Interviewer: The target is a DUF1344 domain-containing protein from Rhodospirillales.

Its sequence is: MKKLITALSVFAFLGFAGAAHAAEASGRIAMADPGTSTLTLEDGTTFEVVEGVPLDGLAPGTEVTVSYEEQDGKNVATSIAPAQ

The starting antibody Fv, with each chain numbered sequentially, is: VH: DVQLQESGPSLVKPSQTLSLTCSVTGDSISTKAWSWIRKFPGNRLEYMGYVLQRDYTNYNPSLKSRISITRDTSKNQYYLDLNSVTTEDTATYYCANFSLEYWGQGTLVTVSA VL: DIVLTQSPATLSVTPGNSVSLSCRASQSVSDVLHWYQQKSHESPRLLIKYADELLSGIPSRFSGSGSGTDFTLSINSVETEDFGMYFCQQWYKTPFTFGGGTKLEIK

Here is the predicted structure of the unmutated complex.
């Protein structure tokens, strides 16, 4: 279980309404959409991809591990790496 | 295990809006993509579109001006609206997860005067 | 749109015989091609993903092959429960599309 303690978060403390939860997910890519900056895995798990994380070359069927934070019912990917 | 269930009217008049609900149990809809599919008489399947986080959608271009897929994460439900229907929209409508591994039971919607 | 052409449209078979069903794509879909079974009054059931990966719980008499544009679903020794519709589906590029189906029926 990977969690951030709210009191010490990089983004914490100024009226913050929710806590980010750091996590990893693995799976095959089903869709990478640069127009919405989103990545969706085979099981339907969807991530927003932060600026600077490339979506080019992520073909359907490619196995990846996604490092992400969950906040307010949204996943935000901070890195995408090939699965080993 | 994820379970999906369609609900809504079985009869819709031409020119009206077809509205269906998919209730999802066994998983949260918030951070996953969710699909609508229909099967016409004669066994032709058509992928209609999907909805994902931030309410982003992707619609089959054949339906783009008439289709809306929305969600309510507090009810764990997502919805299909198909505007301006004709008899050619008579079909069995399915909701399904994005990988199309888990399907609802399907609901027949007849468009008839 | 990527068109998937399934042949034959109807395949009549005596239980115990083996069959092959064809799916041809109008352009390459790599291996991102899935096979579904739909029996009367049931929802579609995913059998094979990525051309040749059999889902857990699907009998080993089912197998898939192919890549690019030409794909085959094979059923060794057809059983009575196998009769119904079979669809291929590409999941490579939106809009996702299905083939027209092959009806497998008793001879």
């Amino acid at each position: 279980m990977k969690k951030l303690i709210t009191a010490l978060s990089v983004f914490a403390f100024l009226g913050f309404a929710g806590a980010a939860h750091a996590a990893e997910a693995s799976g095959r890519i089903a869709m990478a959409d640069p127009g919405t900056s989103t990545l969706t895995l085979e099981d339907g798990t969807t991530f927003e991809v932060v600026e600077g994380v490339p979506l080019d070359g992520l073909a359907p069927g490619t196995e990846v591990t996604v490092s992400y934070e969950e906040q307010d019912g949204k996943n935000v990917a901070t890195s995408i790496a090939p699965a080993q | 295990d994820v379970q999906l269930q369609e609900s809504g009217p079985s009869l819709v008049k031409p020119s009206q809006t077809l509205s269906l609900t998919c209730s999802v149990t066994g998983d949260s809809i918030s951070t996953k993509a969710w699909s609508w599919i229909r099967k016409f008489p004669g066994n032709r399947l058509e992928y209609m579109g999907y909805v994902l986080q931030r309410d982003y959608t992707n619609y089959n271009p054949s339906l783009k001006s008439r289709i809306s897929i929305t969600r309510d994460t507090s009810k764990n439900q997502y919805y299909l609206d198909l505007n301006s229907v004709t008899t050619e929209d008579t079909a069995t409508y399915y909701c399904a997860n994005f990988s199309l591994e888990y399907w609802g039971q399907g609901t027949l919607v007849t468009v008839s005067a | 749109d990527i068109v998937l052409t399934q042949s034959p449209a109807t395949l009549s078979v005596t239980p115990g015989n083996s069959v092959s069903l064809s799916c041809r794509a109008s352009q390459s879909v790599s291996d991102v091609l899935h096979w579904y079974q739909q029996k009367s009054h049931e929802s579609p059931r995913l059998l094979i993903k990525y051309a040749d990966e059999l889902l857990s719980g699907i009998p080993s008499r089912f197998s898939g092959s192919g890549s690019g544009t030409d794909f085959t679903l094979s059923i060794n020794s057809v059983e009575t429960e196998d009769f119904g519709m079979y669809f291929c589906q590409q999941w490579y590029k939106t809009p996702f599309t299905f083939g027209g189906g092959t009806k497998l029926e008793i001879k």

Designer: All structures and binding effects here are model predictions, and none is an experimental finding.

Interviewer: The first candidate carries K32N, A33T, L52Y and F98K on the heavy chain, HC. Is it predicted to bind worse than the starting design?

Designer: Yes, far worse. Originally HC Lys32 rests against target Gly44 and Thr45, HC Ala33 makes a backbone hydrogen bond with Gly44, HC Leu52 touches Thr38 and Thr46, and HC Phe98 covers Ala30, Thr40 and Gly44. The candidate cannot be placed reliably, so its contacts are unknown. Crowding or a buried charge could be responsible, but no replacement can be singled out. The starting design remains the incumbent.

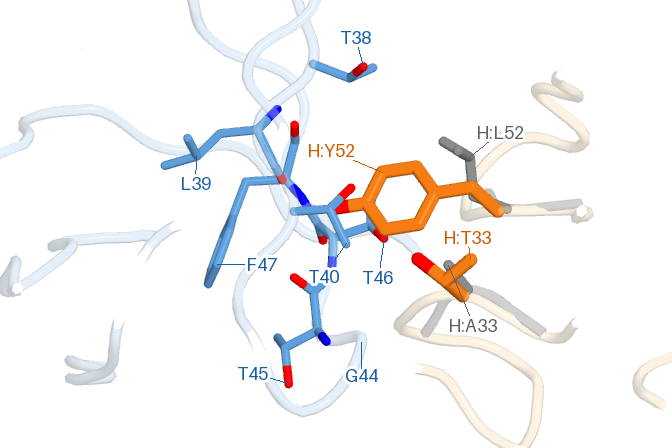
HC L52Y and A33T, laid onto the earlier pose near target Thr38, Thr40, Gly44 and Thr46, with old side chains gray, new ones orange and target residues blue. Throughout, dashed lines are the polar contacts of just the one model drawn; a bond that most other predictions lack is treated as absent in the text.

Interviewer: Do HC S30N, T31R and Y50W, with F96L on the light chain, LC, raise, lower or preserve predicted binding?

Designer: They lower it. HC Arg31 keeps threonine's backbone bond to target Thr46 and adds a salt bridge with Glu70, while HC Trp50 meets target Met31 more fully. However, HC Asn30 only grazes target Gly73, LC Leu96 lets go of Met31, and HC Gln53 loses its hydrogen bond to target Asn75. Those losses may outweigh the new charge pair.

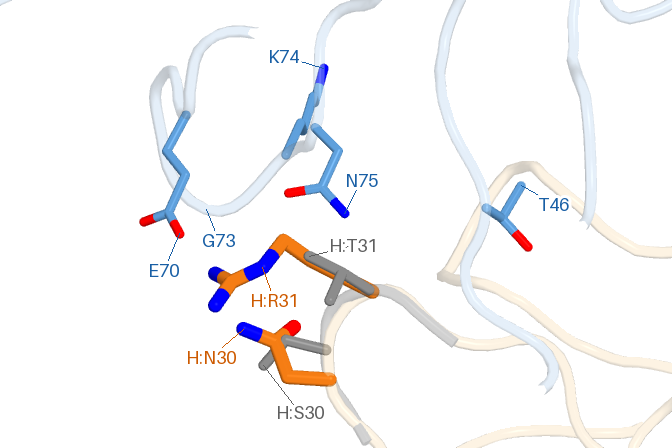
HC T31R and S30N beside target Thr46, Glu70, Gly73, Lys74 and Asn75.

Interviewer: With HC T31N alone, does the modelled antibody hold on as well as before?

Designer: No, it is predicted to hold on less well. This CDR-H1 residue keeps its backbone bond to target Thr46 and its contact with Asn75. It trades packing against target Lys74 for a hydrogen bond to the Gly73 backbone. An amide must shed water to make such a bond, so the exchange may not pay in this setting.

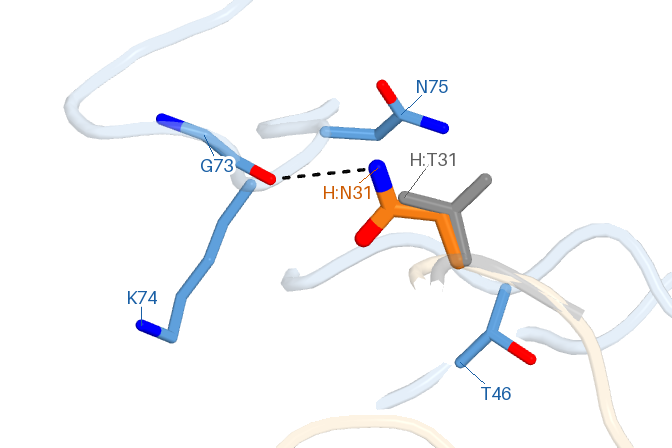
HC T31N near target Thr46, Gly73, Lys74 and Asn75, with the old binder laid onto the new pose.

Interviewer: What's the likely effect of LC T94P?

Designer: Likely no real change in binding. Threonine at this CDR-L3 position hardly reaches target Met31, whereas proline's nonpolar ring settles against it. Meanwhile LC Trp91 loses target Ala30 and Glu42, and LC Tyr92 loses Pro60. Gain and loss may cancel, and the incumbent stays.

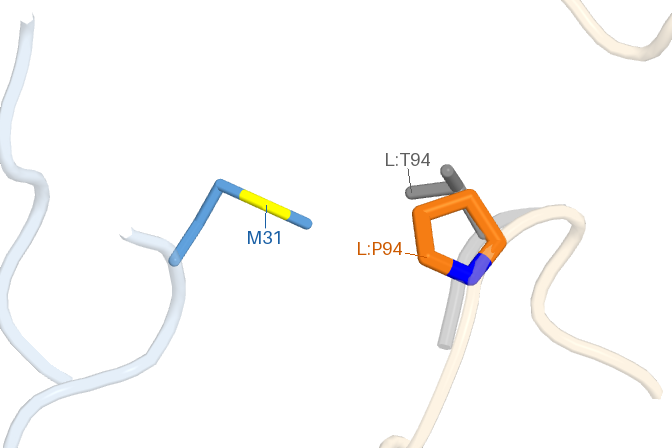
LC T94P beside target Met31.

Interviewer: What does HC T31E do to the computed strength of the complex?

Designer: It weakens it. The backbone bond to target Thr46 survives, but the Lys74 contact goes, and the new carboxylate sits close to target Glu70. Repulsion plausibly contributes, although neutral asparagine also falls short here, so charge may be only part of the explanation.

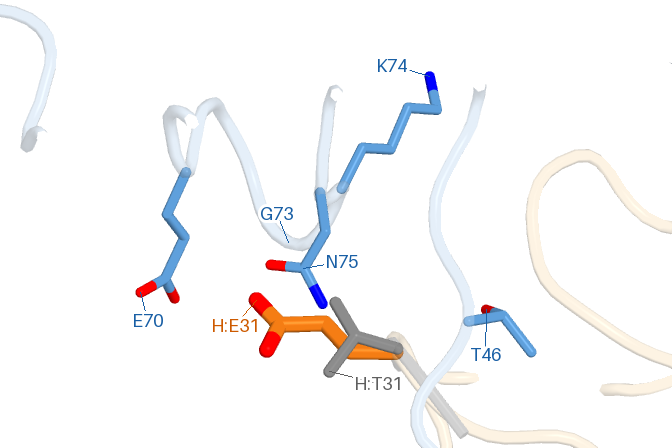
HC T31E among target Thr46, Glu70, Gly73, Lys74 and Asn75.

Interviewer: Should I expect HC S30P, Y50I, Y56F and S99R to boost binding?

Designer: No, expect a large decline. HC Arg99 turns a faint contact with target Glu42 into a salt bridge, but HC Pro30 leaves Gly73. HC Phe56 keeps target Thr38 while exchanging Thr36 for Glu48, and HC Ile50, like the tyrosine, scarcely touches target Met31. LC Trp91 and Tyr92 lose contacts too. Proline may distort CDR-H1, though these replacements cannot be judged separately.

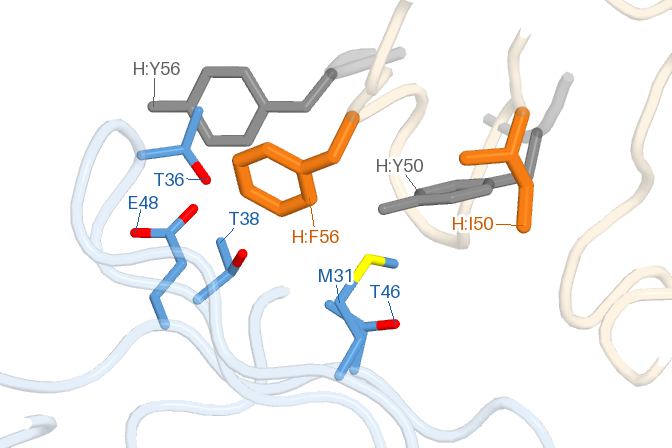
HC Y56F and Y50I near target Met31, Thr36, Thr38 and Glu48.

Interviewer: Is the HC E101I candidate predicted to bind worse than the incumbent?

Designer: No, they're comparable. Neither side chain at this CDR-H3 position makes lasting contact with the target, which probably explains the indifference. Nearby, the HC gains contacts with target Met31 and Glu42, while the LC gives up contacts with Glu42 and Pro60. The starting design is still the incumbent.

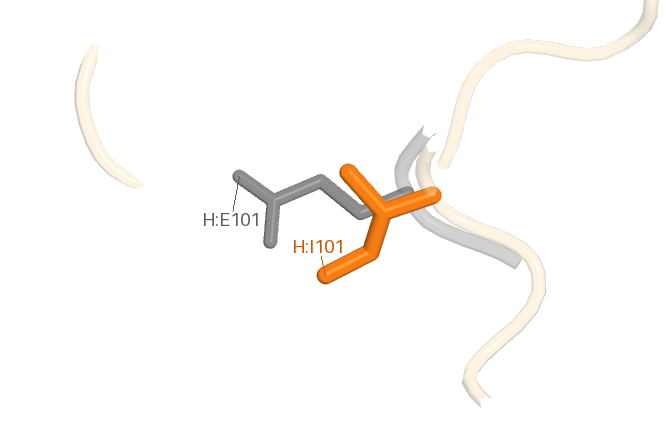
HC E101I, with no target residue close enough to be drawn.

Interviewer: Tell me whether HC S30L and T31N, with LC W91K and T94P, raise, lower or preserve predicted binding.

Designer: They raise it, and all four carry forward in the new incumbent. HC Leu30 maintains the contact with target Gly73. HC Asn31 now bonds to the backbones of both Gly73 and Asn75, while retaining Lys74 and Thr46. LC Pro94 lies against target Met31. LC Lys91 abandons tryptophan's contacts with target Ala30 and Glu42 and just brushes Pro60. Elsewhere, LC Asp31 gains a salt bridge with target Arg28, and HC Gln53 and Arg54 lose Lys74.

Alone, T31N is unfavorable and T94P neutral, so the gain presumably comes from the other two replacements or from their interplay with these.

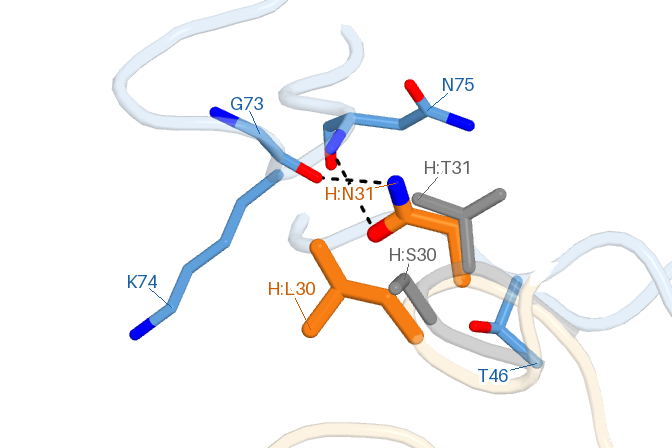
HC T31N and S30L beside target Thr46, Gly73, Lys74 and Asn75.

Interviewer: Starting from that incumbent, does HC N31D leave the modelled grip as good as before?

Designer: No, it is predicted to loosen. Aspartate keeps the Thr46 backbone pairing and makes a hydrogen bond to target Asn75, but loses asparagine's bonds to the Gly73 and Asn75 backbones and its packing on Lys74. Despite its similar shape, a carboxylate cannot donate hydrogen bonds to backbone carbonyls, which may be the cost. Asn31 stays.

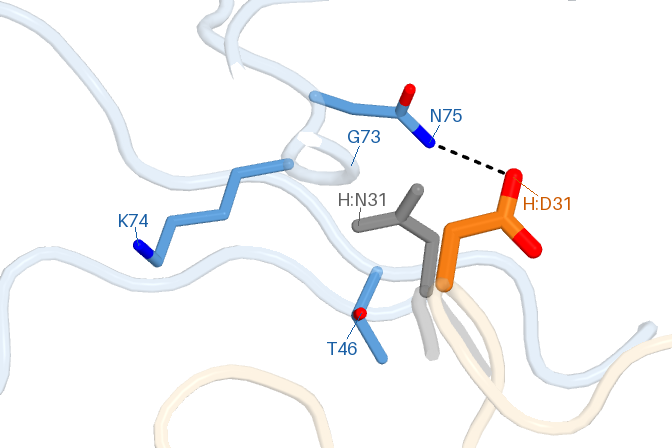
HC N31D near target Thr46, Gly73, Lys74 and Asn75.

Interviewer: What effect is HC F98M likely to have?

Designer: Probably no real change in binding. Methionine still covers target Ala30 and Gly44, though it misses Thr40, and LC Tyr92 slips off Pro60. This suggests that the patch of small residues accepts a sizeable nonpolar side chain without requiring a ring. The incumbent keeps phenylalanine.

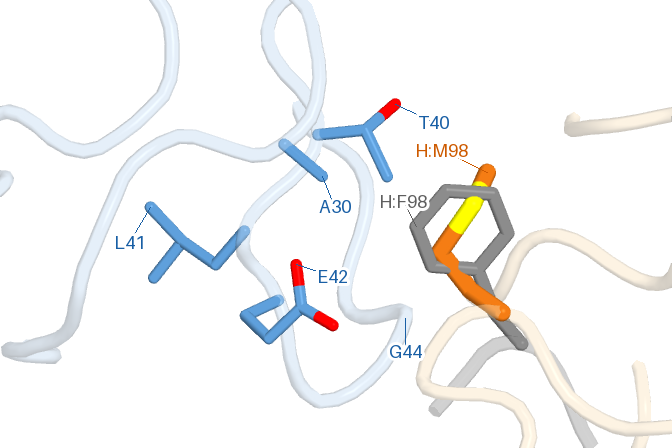
HC F98M beside target Ala30, Thr40 and Gly44.

Interviewer: What does HC R54G do to the predicted strength of the complex?

Designer: It strengthens it, and joins the incumbent. This CDR-H2 arginine forms a salt bridge with target Glu48 in the starting design, but by now merely leans on it. Glycine hardly touches Glu48, yet neighboring HC Gln53 gains target Lys74 and Asn75 while releasing Thr46. Removing a long side chain that contributes little may let the loop settle better.

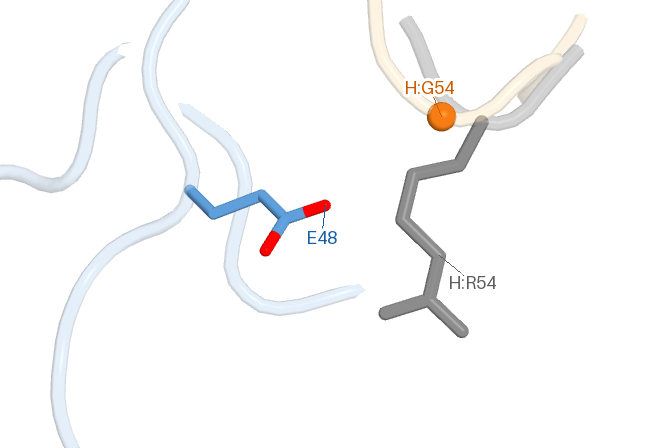
HC R54G near target Glu48.

Interviewer: Should I expect a binding boost from HC L52A?

Designer: Yes, a boost is likely, and this becomes the incumbent. Leucine touches target Thr38 and Thr46, and alanine keeps only Thr46. Around it, though, HC Ala33 packs against target Gly44, HC Gln53 regains Thr46, and HC Tyr56 forms a hydrogen bond with target Asp33. HC Asn31 loses one bond to Thr46 but keeps the backbone pairing. I infer that the smaller side chain lets its neighbors sit more snugly on the target's strands.

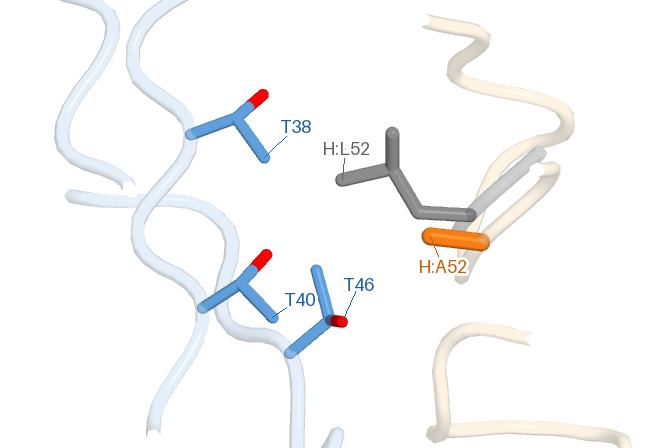
HC L52A beside target Thr38, Thr40 and Thr46.

Interviewer: Is the HC Y56K candidate a worse binder than this incumbent in the predictions?

Designer: Yes, worse. The CDR-H2 tyrosine spreads across target Asp33, Thr36 and Thr38 and bonds to Asp33. Lysine retains only Thr38 and forms no salt bridge with the aspartate. A slender, flexible chain seems a poor substitute for that broad contact.

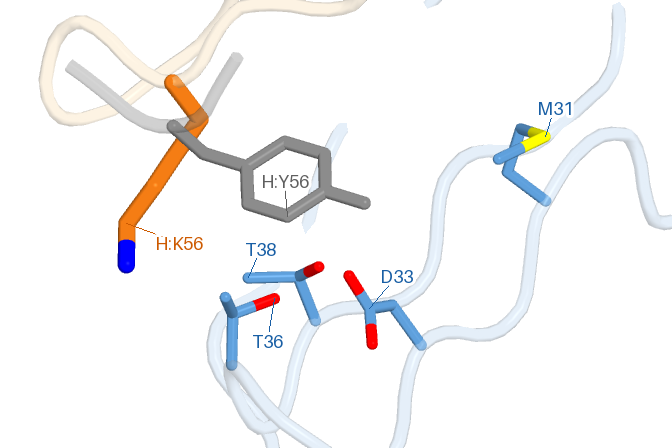
HC Y56K near target Asp33, Thr36 and Thr38.

Interviewer: Do HC A52H, Y56K and F98V, together with LC P94L, raise, lower or preserve computed binding?

Designer: They lower it sharply. HC His52 adds a hydrogen bond to target Thr38, and HC Lys56 bonds to Thr36 and pairs with Glu48, but loses Asp33. HC Val98 leaves target Ala30, Thr40 and Gly44 for Met31, which LC Leu94 no longer holds. The salt bridge from LC Asp31 to target Arg28 also disappears. Y56K is already unfavorable alone, and uncovering the Ala30 patch may deepen the loss.

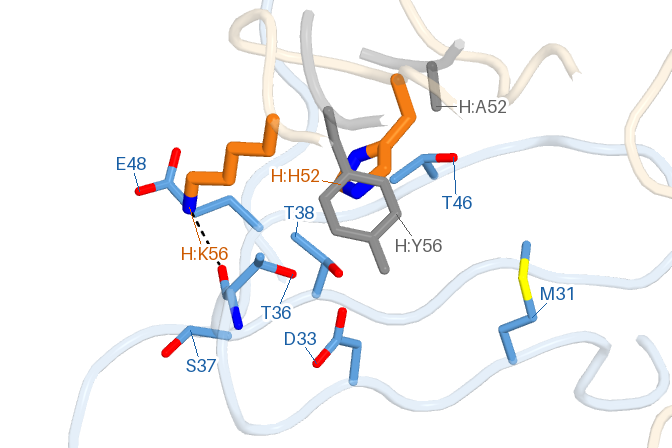
HC Y56K and A52H near target Asp33, Thr36, Thr38, Thr46 and Glu48.

Interviewer: With HC K32E, is the antibody expected to hold the target as well as before?

Designer: No, much less well. Both side chains rest against target Gly44, so the contacts don't explain the drop. Charge might, since the replacement puts an acid in place of a base near the target's acidic Glu42 and Asp43. Lys32 stays.

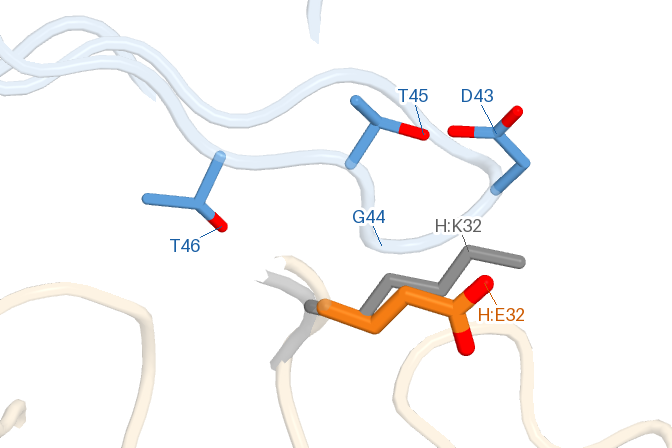
HC K32E beside target Asp43, Gly44, Thr45 and Thr46.

Interviewer: What's the likely effect of HC A52T and Y56E with LC K49R and Y50F?

Designer: Likely no real change in binding. HC Thr52 adds a hydrogen bond to target Thr46, while HC Glu56 keeps only Thr36. LC Arg49 loses lysine's framework salt bridge with target Glu42, and LC Phe50 still lies on Arg28 and Glu42 but lacks tyrosine's hydrogen bond. Possibly compensating, LC Lys91 now pairs with Glu42, HC Phe98 touches it, and HC Tyr50 packs against target Met31. The incumbent stands.

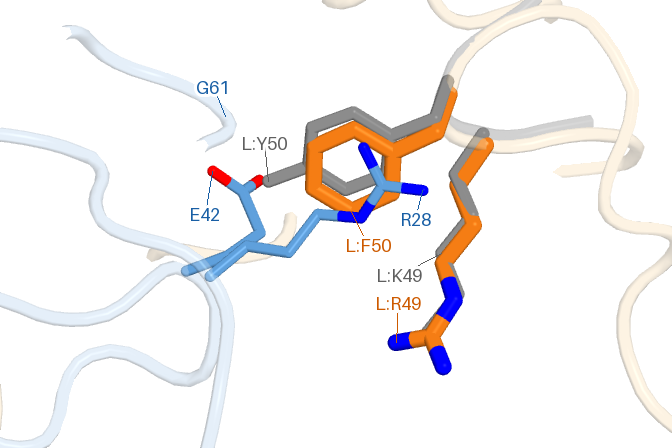
LC Y50F and K49R near target Arg28, Glu42 and Gly61.

Interviewer: Which design comes out best overall?

Designer: The one carrying HC S30L, T31N, L52A and R54G with LC W91K and T94P. Its predicted binding is far better than the starting design's, and its interface is modelled with confidence.

Its sequence is: VH: DVQLQESGPSLVKPSQTLSLTCSVTGDSILNKAWSWIRKFPGNRLEYMGYVAQGDYTNYNPSLKSRISITRDTSKNQYYLDLNSVTTEDTATYYCANFSLEYWGQGTLVTVSA VL: DIVLTQSPATLSVTPGNSVSLSCRASQSVSDVLHWYQQKSHESPRLLIKYADELLSGIPSRFSGSGSGTDFTLSINSVETEDFGMYFCQQKYKPPFTFGGGTKLEIK

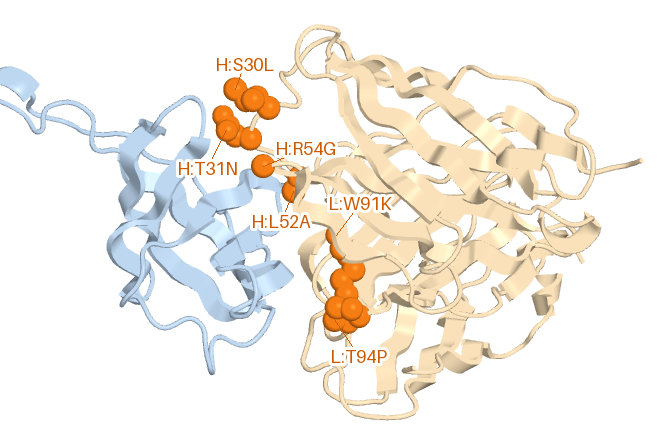
The whole final complex, with the target pale blue, the binder pale orange and side chains that differ from the start as orange spheres.

Interviewer: What does this target want from a binder?

Designer: The predictions favor backbone pairing from HC Asn31 and Ala33 to target Thr46 and Gly44, with lysine kept at HC 32. The amides of HC Asn31 and Gln53 bond to the backbone at target Gly73 and Asn75, although Asn31 appears only in a favorable combination and fails to help alone. Small residues suit HC 52 and 54. HC 98 takes phenylalanine or methionine over target Ala30 and Gly44, and tyrosine at HC 56 covers Asp33, Thr36 and Thr38, though a combination can absorb its loss.

On the LC, the favored design has Asp31 and Glu53 pairing with target Arg28, Lys49 and Tyr50 engaging Glu42, Tyr92 against Pro60 and Pro94 against Met31. The predictions argue against acids at HC 31 and 32, lysine at HC 56, and adding salt bridges at the expense of existing packing.